The target is an N-acetyltransferase domain-containing protein.

Target sequence: MTINNLESESKKLALIHSLCFEKHPPPYSENTIQGFLKDKNYHLVKEEEKGFALARVIENVSELITLAVVPEFRRSGIANKLLCELIEKIKILGANQFTLEVAENNTPAINLYRKFNFQSLHRRKNYFSNKQDCLDAIVFIKLL

Starting minibinder sequence: SRPGETALEMIDRYPREKAELFDQFERELDRFEAENPGASEDEVWRFGLAAFDRLQAAIRKLN

Predicted starting complex, target first:
Amino acid sequence: MTINNLESESKKLALIHSLCFEKHPPPYSENTIQGFLKDKNYHLVKEEEKGFALARVIENVSELITLAVVPEFRRSGIANKLLCELIEKIKILGANQFTLEVAENNTPAINLYRKFNFQSLHRRKNYFSNKQDCLDAIVFIKLL
Amino acid sequence: SRPGETALEMIDRYPREKAELFDQFERELDRFEAENPGASEDEVWRFGLAAFDRLQAAIRKLN
């Protein structure tokens, strides 16, 4: 990926992310996404302009960094497709564990992850807000 | 992972170190609010986004 393509891609993905996330988690900046795309441990799957997902893979351990689908396209199966594609990719890379964190009020995402046989491990306090505005994250794991 | 580290050791270390970085991030937000009691909600939020960006960069360095 050339430098110009990297910057253009980072802007597109940051825009998609900002349409999906506000506080828990906050949206990733272009700079943060550019950092992910340059890092060999981070792996992207996308549906052009409709959504994307990122995973971090180190040896046999992987973590879902984000799964974002433009709200207009949420009921069209794109999240399912992206998650399927990402799981296949990280398995080829050697992952046998796949973890994630999701805000406790994100019922659609929680339902999706349970459908993909993720199991909840525990709850974790979200650190970005003060205590009155804090929202717990549910930690899930899937064995691959 | 680090040189000589097993996968089991990394599975224990990474969550602990990530939690430490989140704790540092929270303290940074607390300090900003304490030092800037007149800051608007937007100013606090913008500082938080910048701090979150730094947190993500630090997490990426946890190999």

All structures and binding outcomes here are computer predictions, not measurements.

## Variant 1

Q: The binder's Phe25 (helix 1) touches target Tyr127 and Phe128, its Gln56 (helix 2) meets target Tyr28 and Thr32, and its Leu62 (loop) hydrogen-bonds through the backbone to target Arg56. What do Phe25Leu, Gln56Glu and Leu62Ile do?

A: They are predicted to destabilize the complex and are dropped. The binder cannot be placed reliably, and no single change can be blamed.

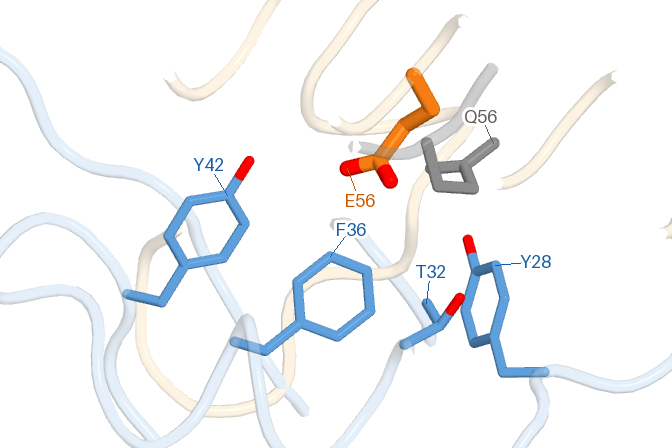
Gln56Glu is overlaid on the parent's pose near target Tyr28, Thr32, Phe36 and Tyr42, with the old side chain gray, the new orange and target residues blue. These views use one predicted model apiece and draw its polar contacts as dashes; a bond that most other predictions lack is treated as absent in the text.

## Variant 2

Q: In binder helix 1, Ala7 grazes target Glu59 and Asn60, while Tyr14 hydrogen-bonds to target Arg56 and Glu63. How do Ala7Arg and Tyr14Leu fare?

A: Predicted affinity is lower, so the parent sequence stays. The new contacts are uncertain. Arginine may crowd its site, or this parent may depend on the tyrosine hydroxyl.

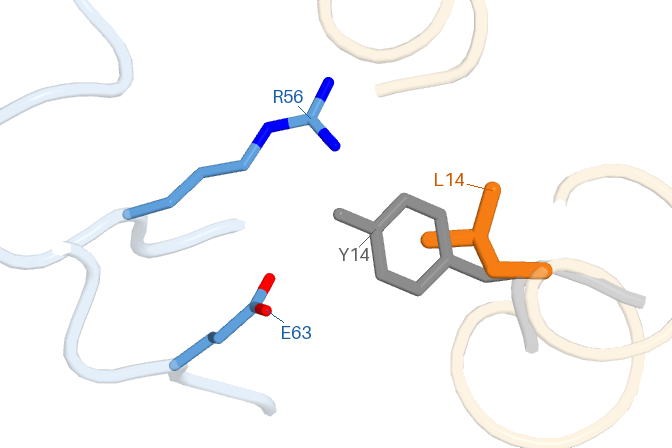
Tyr14Leu is overlaid on the parent's pose beside target Arg56 and Glu63.

## Variant 3

Q: Binder Phe25 and Leu29 (helix 1) both contact target Phe128, and binder Phe52 (helix 2) rests against target Pro26 and Tyr28. What follows from Phe25Leu, Leu29Ala and Phe52Met?

A: The modelled interaction gets weaker, and the changes are discarded. No dependable pose emerges, though removing two rings and shortening a leucine plausibly costs nonpolar contact.

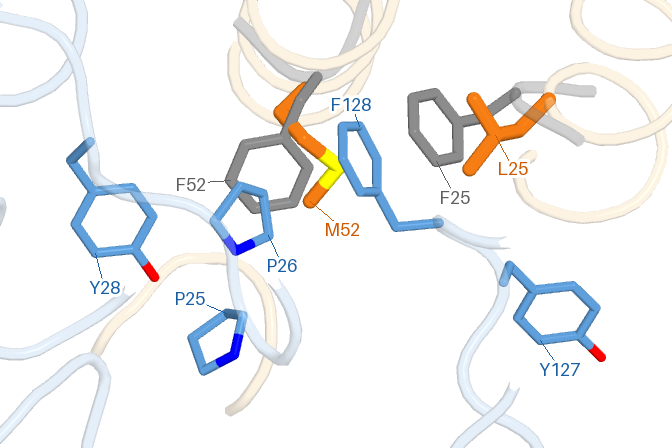
Phe52Met and Phe25Leu are superimposed on the parent's pose near target Pro26, Tyr28, Tyr127 and Phe128.

## Variant 4

Q: Ser1, in the binder's opening loop, hydrogen-bonds to target Glu59. What does Ser1Asn do?

A: Predicted affinity is about the same, and serine stays. Asparagine touches target Glu59 without the hydrogen bond, suggesting that this terminal bond contributes little.

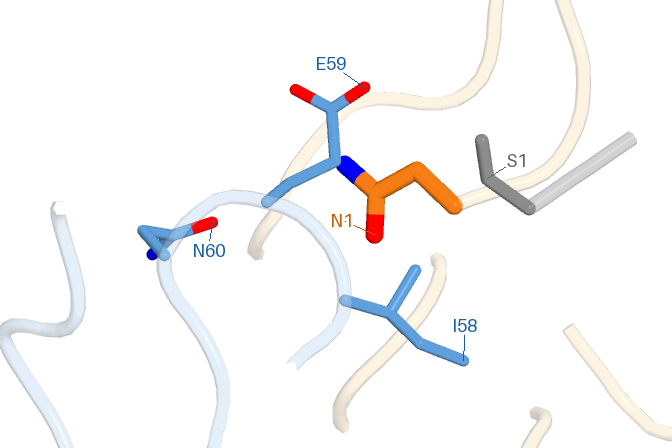
Ser1Asn appears with target Ile58, Glu59 and Asn60.

## Variant 5

Q: In binder helix 1, Asp23 has no steady partner and Glu26 touches target Tyr127; in helix 2, Leu49 meets target Pro26. What happens with Asp23Pro, Glu26Gln and Leu49Val?

A: The variant is predicted to bind more weakly and is set aside. Its placement is uncertain. Proline interrupts helical hydrogen bonding and valine suits helices less than leucine, so the fold may suffer.

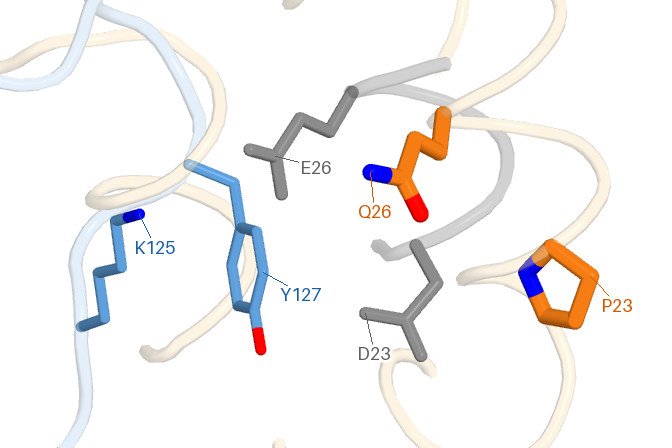
Glu26Gln and Asp23Pro are overlaid on the parent's pose near target Lys125 and Tyr127.

## Variant 6

Q: Binder Ala7 brushes target Glu59 and Asn60, and binder Leu49 lies against target Pro26. How do Ala7Ser and Leu49Gln fare?

A: The modelled interaction gets stronger, and both enter the parent sequence. Ser7 hydrogen-bonds to target Asn60, and Gln49 to the backbone of target Pro27. The binder shifts: its Ile11, Tyr14 and Ala19 gain packing against target Gln97, Glu63 and Tyr127, respectively, while its Trp45 leaves target Glu22, Lys23 and Pro26. Either new bond, or the repositioning, could explain the gain.

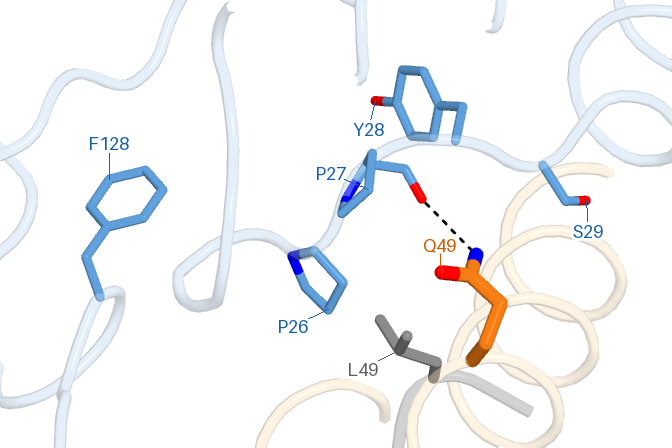
Leu49Gln is shown with target Pro26, Pro27, Tyr28, Ser29 and Phe128.

## Variant 7

Q: Met10, in binder helix 1, sits against target Ile58 and Val61. What is the effect of Met10Arg?

A: Predicted affinity is far lower, so methionine remains. The model finds no reliable arrangement, probably because these nonpolar target residues cannot compensate for burying a charge.

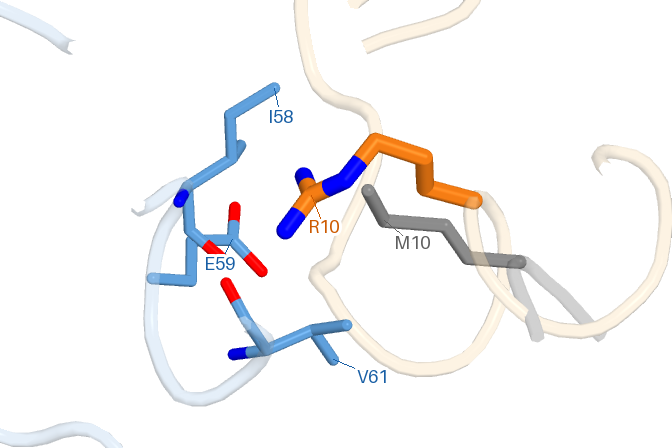
Met10Arg is superimposed on the parent's pose beside target Ile58, Glu59 and Val61.

## Variant 8

Q: Gly48, in binder helix 2, has no consistent target contact. What does Gly48Lys do?

A: It is predicted to destabilize the complex greatly and is not adopted. There are no trustworthy contacts to explain why; a long, charged side chain may be hard to accommodate in this particular parent.

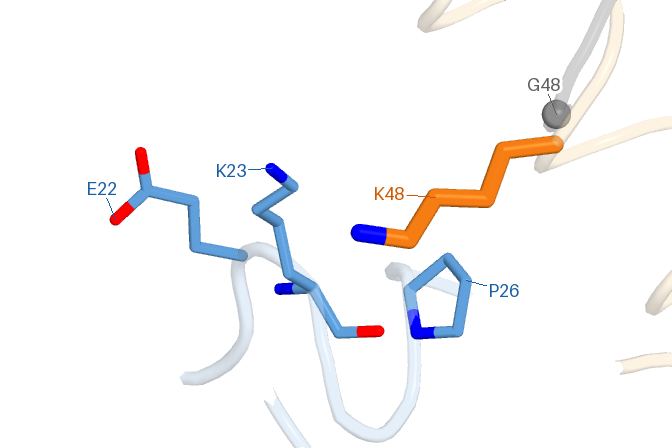
Gly48Lys is overlaid on the parent's pose near target Glu22, Lys23 and Pro26.

## Variant 9

Q: Pro15, in binder helix 1, grazes target Arg124. What happens with Pro15Tyr?

A: The variant is predicted to bind far more tightly and becomes the parent sequence. Tyr15 hydrogen-bonds to target Glu63 and Thr99 and lies against both, as well as Glu101, Arg124 and Val139. Its ring probably covers strand surface that proline could not reach, while its hydroxyl suits the polar groups there. That apparently outweighs losses elsewhere, including hydrogen bonds from binder Tyr14 and Ile59 to target Arg56.

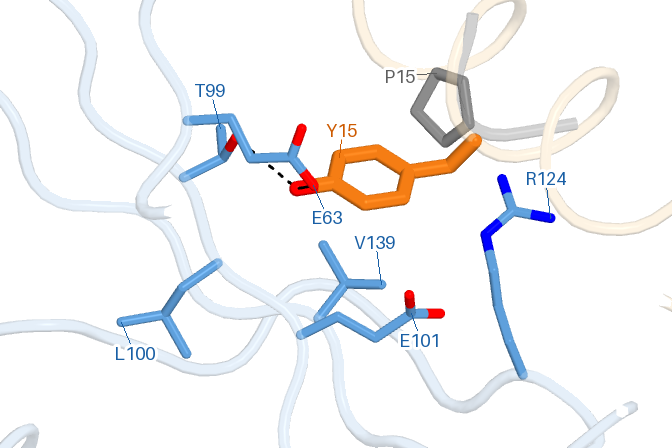
Pro15Tyr appears among target Glu63, Thr99, Leu100, Glu101, Arg124 and Val139.

## Variant 10

Q: Pro3, in the binder's opening loop, has no steady target partner. How does Pro3Thr fare?

A: The modelled interaction is essentially unchanged, and proline stays. Threonine finds no partner either, which likely explains the result, although binder Met10 loses contact with target Ile58.

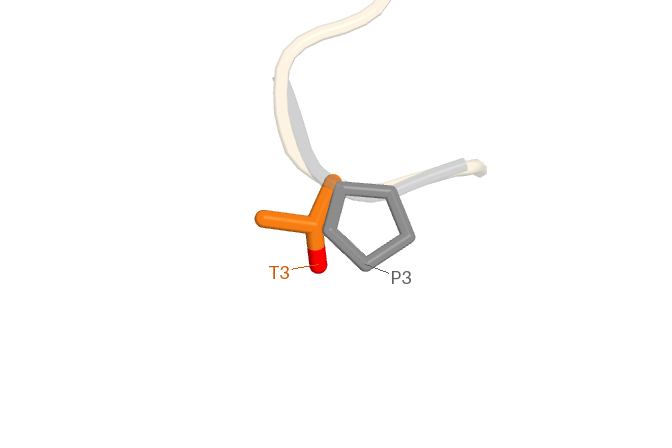
Pro3Thr is shown with no target residue close enough to draw.

## Variant 11

Q: Binder Phe22 (helix 1) touches target Tyr127, its neighbor Asp23 lacks a partner, and binder Phe52 meets target Pro26 and Tyr28. What do Phe22Met, Asp23Glu and Phe52Asn do?

A: Predicted affinity holds roughly level, and the parent sequence stands. Met22 and Glu23 make no lasting contact, and Asn52 keeps only target Pro26. A new salt bridge from binder Arg60 to target Asp39 may offset the lost packing.

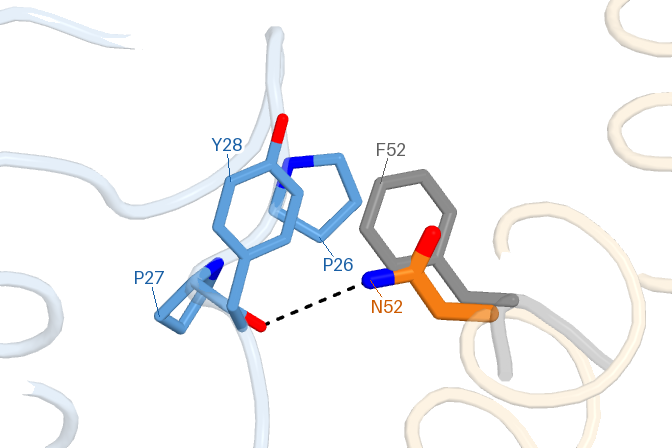
Phe52Asn appears beside target Pro26, Pro27 and Tyr28.

## Variant 12

Q: Asn63, at the binder's C terminus, lightly contacts target Arg56. What follows from Asn63Gln?

A: The variant is predicted to bind about as tightly and is not kept. Glutamine merely brushes target Ile58, so both amides seem peripheral.

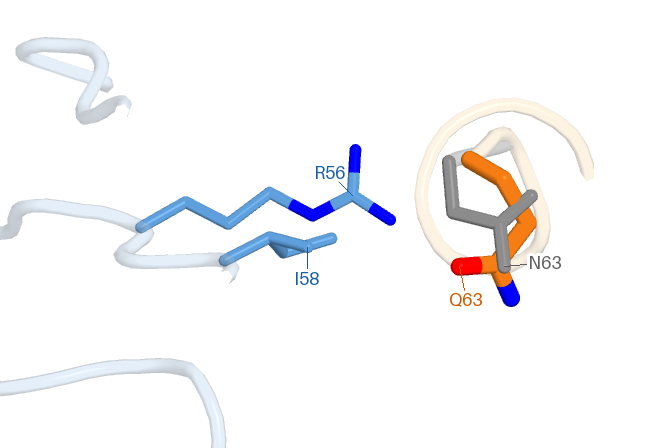
Asn63Gln is shown with target Arg56 and Ile58.

## Variant 13

Q: Binder Tyr14 touches and hydrogen-bonds to target Glu63, while Val44 and Gly48 in binder helix 2 lack steady contacts. What happens with Tyr14Leu, Val44Tyr and Gly48Lys?

A: Together they are predicted to stabilize the complex, and all join the parent sequence. Lys48 hydrogen-bonds to target His24 and the Lys23 backbone, and rests on Pro26. Leu14 only grazes target Ile58, as Tyr44 does target Lys131. Binder Tyr15 and Gln49 gain hydrogen bonds to the target backbone at Leu100 and Pro27, respectively.

Gly48Lys alone sharply lowers predicted affinity in variant 8, so its effect appears to depend on the surrounding sequence. Likewise, with binder Tyr15 now beside target Glu63, Tyr14 may be more dispensable than in variant 2. No single change can be credited.

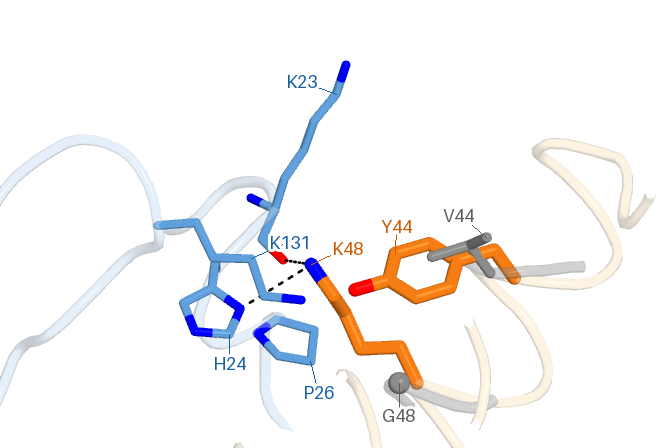
Gly48Lys and Val44Tyr appear with target Lys23, His24, Pro26 and Lys131.

## Variant 14

Q: Binder Phe52 now lies against target Pro25, Pro26 and Tyr28. What does Phe52Arg do?

A: The modelled interaction gets weaker, so phenylalanine remains. Arg52 touches target Pro26 and Tyr28 and hydrogen-bonds to the Pro26 and Pro27 backbone. However, binder Lys48 loses its bonds to target Lys23 and His24, and binder Tyr15 its bond to target Leu100. The neighboring positive side chains at 48 and 52 may compete for the same target loop.

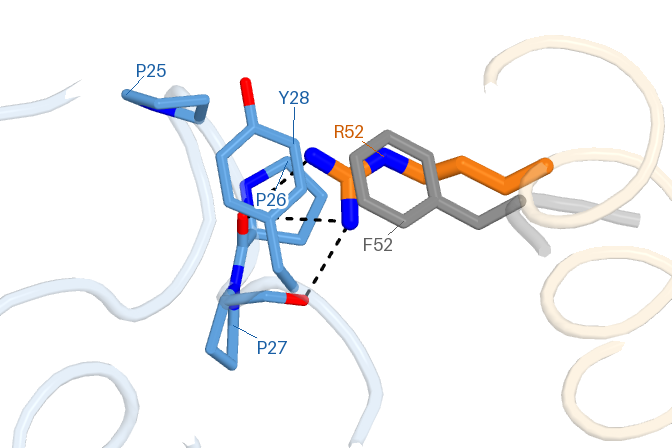
Phe52Arg is shown beside target Pro25, Pro26, Pro27 and Tyr28.

## Variant 15

Q: Binder Glu26 now hydrogen-bonds to target His24, and the backbone of binder Leu62 to target Arg56. How do Glu26Met and Leu62Asp fare?

A: Predicted affinity is much lower, and neither is kept. The pose is unresolved. Methionine cannot replace glutamate's hydrogen bond, and aspartate might rearrange the binder's tail; either could contribute.

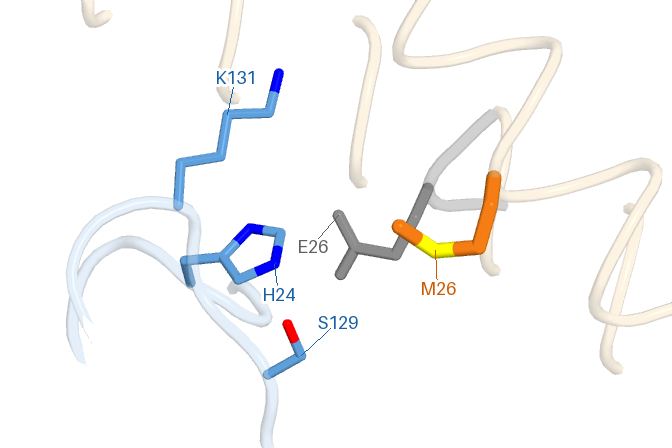
Glu26Met is overlaid on the parent's pose near target His24, Ser129 and Lys131.

## Variant 16

Q: Along binder helix 1, Phe22 meets target Tyr127, Phe25 leans on target His24, and Glu26 hydrogen-bonds to that histidine. What follows from Phe22Val, Phe25Leu and Glu26Ser?

A: The variant is predicted to bind far more weakly and is discarded. It has no dependable placement. Shrinking three nearby side chains may leave this helix face unable to reach the target's loops.

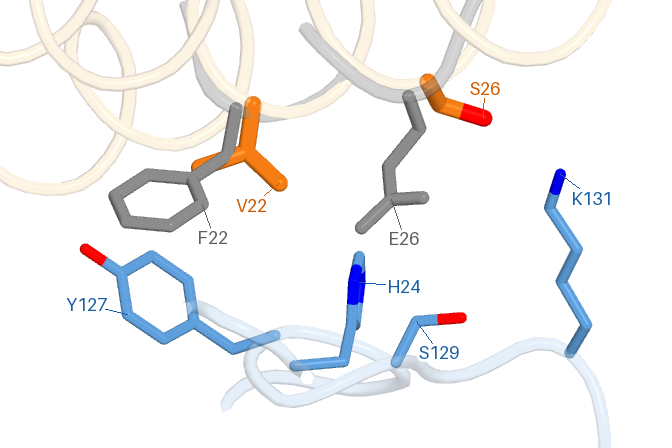
Phe22Val and Glu26Ser are superimposed on the parent's pose near target His24, Tyr127, Ser129 and Lys131.

## Variant 17

Q: In binder helix 1, Leu8 skims target Gln97 and Ile141, and Lys18 forms salt bridges with target Glu63 and Glu101. Binder Phe52 contacts target Pro25, Pro26 and Tyr28. What do Leu8Tyr, Lys18Tyr and Phe52Trp do?

A: They are predicted to destabilize the complex severely, so the parent sequence stays. The new contacts are uncertain. Tyrosine cannot supply lysine's positive charge, though crowding by the larger rings could also be responsible.

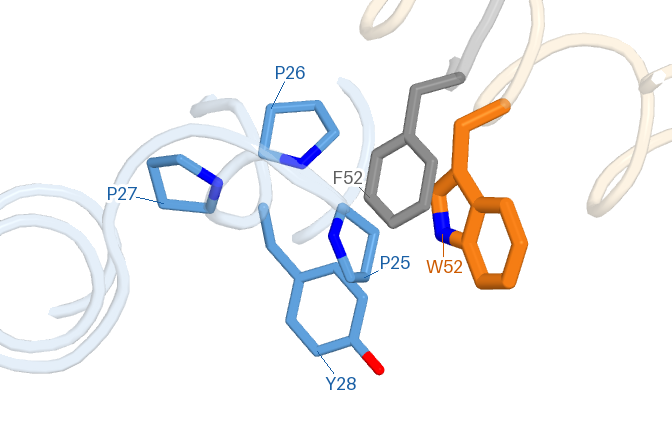
Phe52Trp is overlaid on the parent's pose beside target Pro25, Pro26, Pro27 and Tyr28.

## Variant 18

Q: Binder Ser7 hydrogen-bonds to target Asn60, and binder Phe22 touches target Tyr127. Arg60, in binder helix 2, lies along target Gly35, Phe36 and Tyr42, with a backbone bond to Arg56. What happens with Ser7Ala, Phe22Trp and Arg60Ala?

A: Predicted affinity hardly moves, and none is retained. Ala7 loses the hydrogen bond, and Ala60 keeps only target Tyr42 and Arg56. Trp22 adds contact with target Pro25 and a hydrogen bond to target Tyr127, possibly balancing those losses.

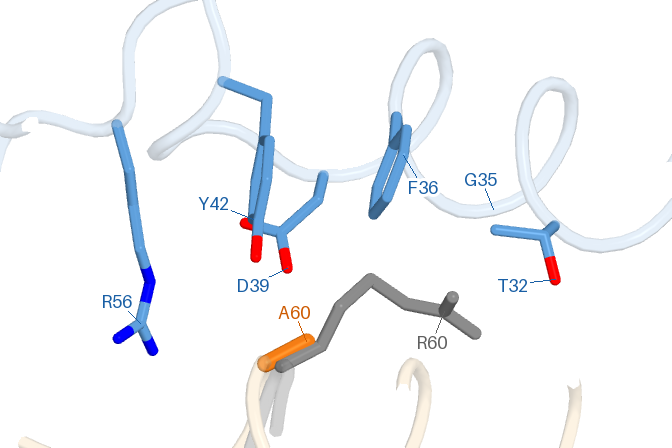
Arg60Ala appears with target Gly35, Phe36, Tyr42 and Arg56.

## Variant 19

Q: Binder Phe52 contacts target Pro25, Pro26 and Tyr28, binder Asp53 (helix 2) hydrogen-bonds to target Ser29 and Thr32, and the binder's Leu62 backbone bonds to target Arg56. How do Phe52His, Asp53Glu and Leu62Gln fare?

A: The modelled interaction is about as strong, and the parent sequence stands. His52 keeps phenylalanine's partners, Glu53 bonds to target Ser29, and Gln62 to target Arg56. Similar contacts seem to suffice, although binder Gln49 and Arg60 lose their hydrogen bonds.

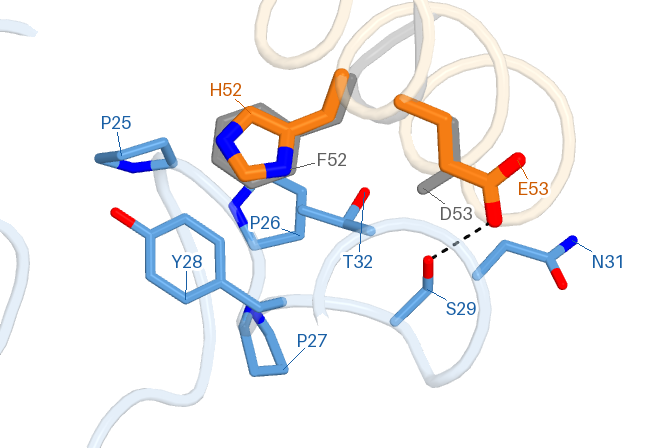
Phe52His and Asp53Glu are shown with target Pro25, Pro26, Tyr28, Ser29 and Thr32.

## What the predictions favor

The best design overall is variant 13, predicted to bind far more tightly than the start. It carries Ala7Ser, Tyr14Leu, Pro15Tyr, Val44Tyr, Gly48Lys and Leu49Gln.

Final sequence: SRPGETSLEMIDRLYREKAELFDQFERELDRFEAENPGASEDEYWRFKQAAFDRLQAAIRKLN

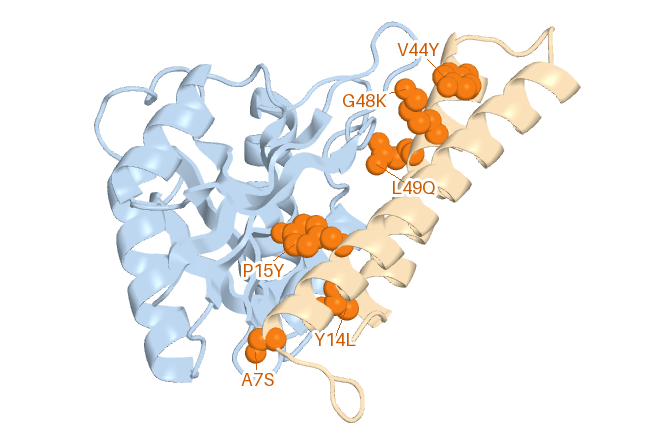
The final complex shows the target in pale blue and the binder in pale orange, with side chains that differ from the start as orange spheres.

On binder helix 1, the predictions most clearly favor tyrosine at 15, whose ring and hydroxyl meet the target's strands around Thr99. They also favor nonpolar Met10 against target Ile58 and Val61. Less direct evidence, from combined changes, supports keeping a positive charge at binder position 18 for target Glu63 and Glu101, and a ring at 25 and a hydrogen-bond acceptor at 26 for target His24.

On binder helix 2, the favored combinations put long hydrogen-bond donors, Lys48 and Gln49, against the backbone of the target's proline-rich loop. Phenylalanine suits binder position 52, with histidine or asparagine tolerated alongside other changes. Binder Asp53 and Gln56 extend the interface to target Thr32, and the binder's backbone near its C terminus holds target Arg56.

The predictions argue against arginine at binder positions 10 or 52, shrinking 22, 25 and 26 together, and the pairing of Glu26Met with Leu62Asp. They favor Lys48 only in the later sequence, so it should not be copied without its context.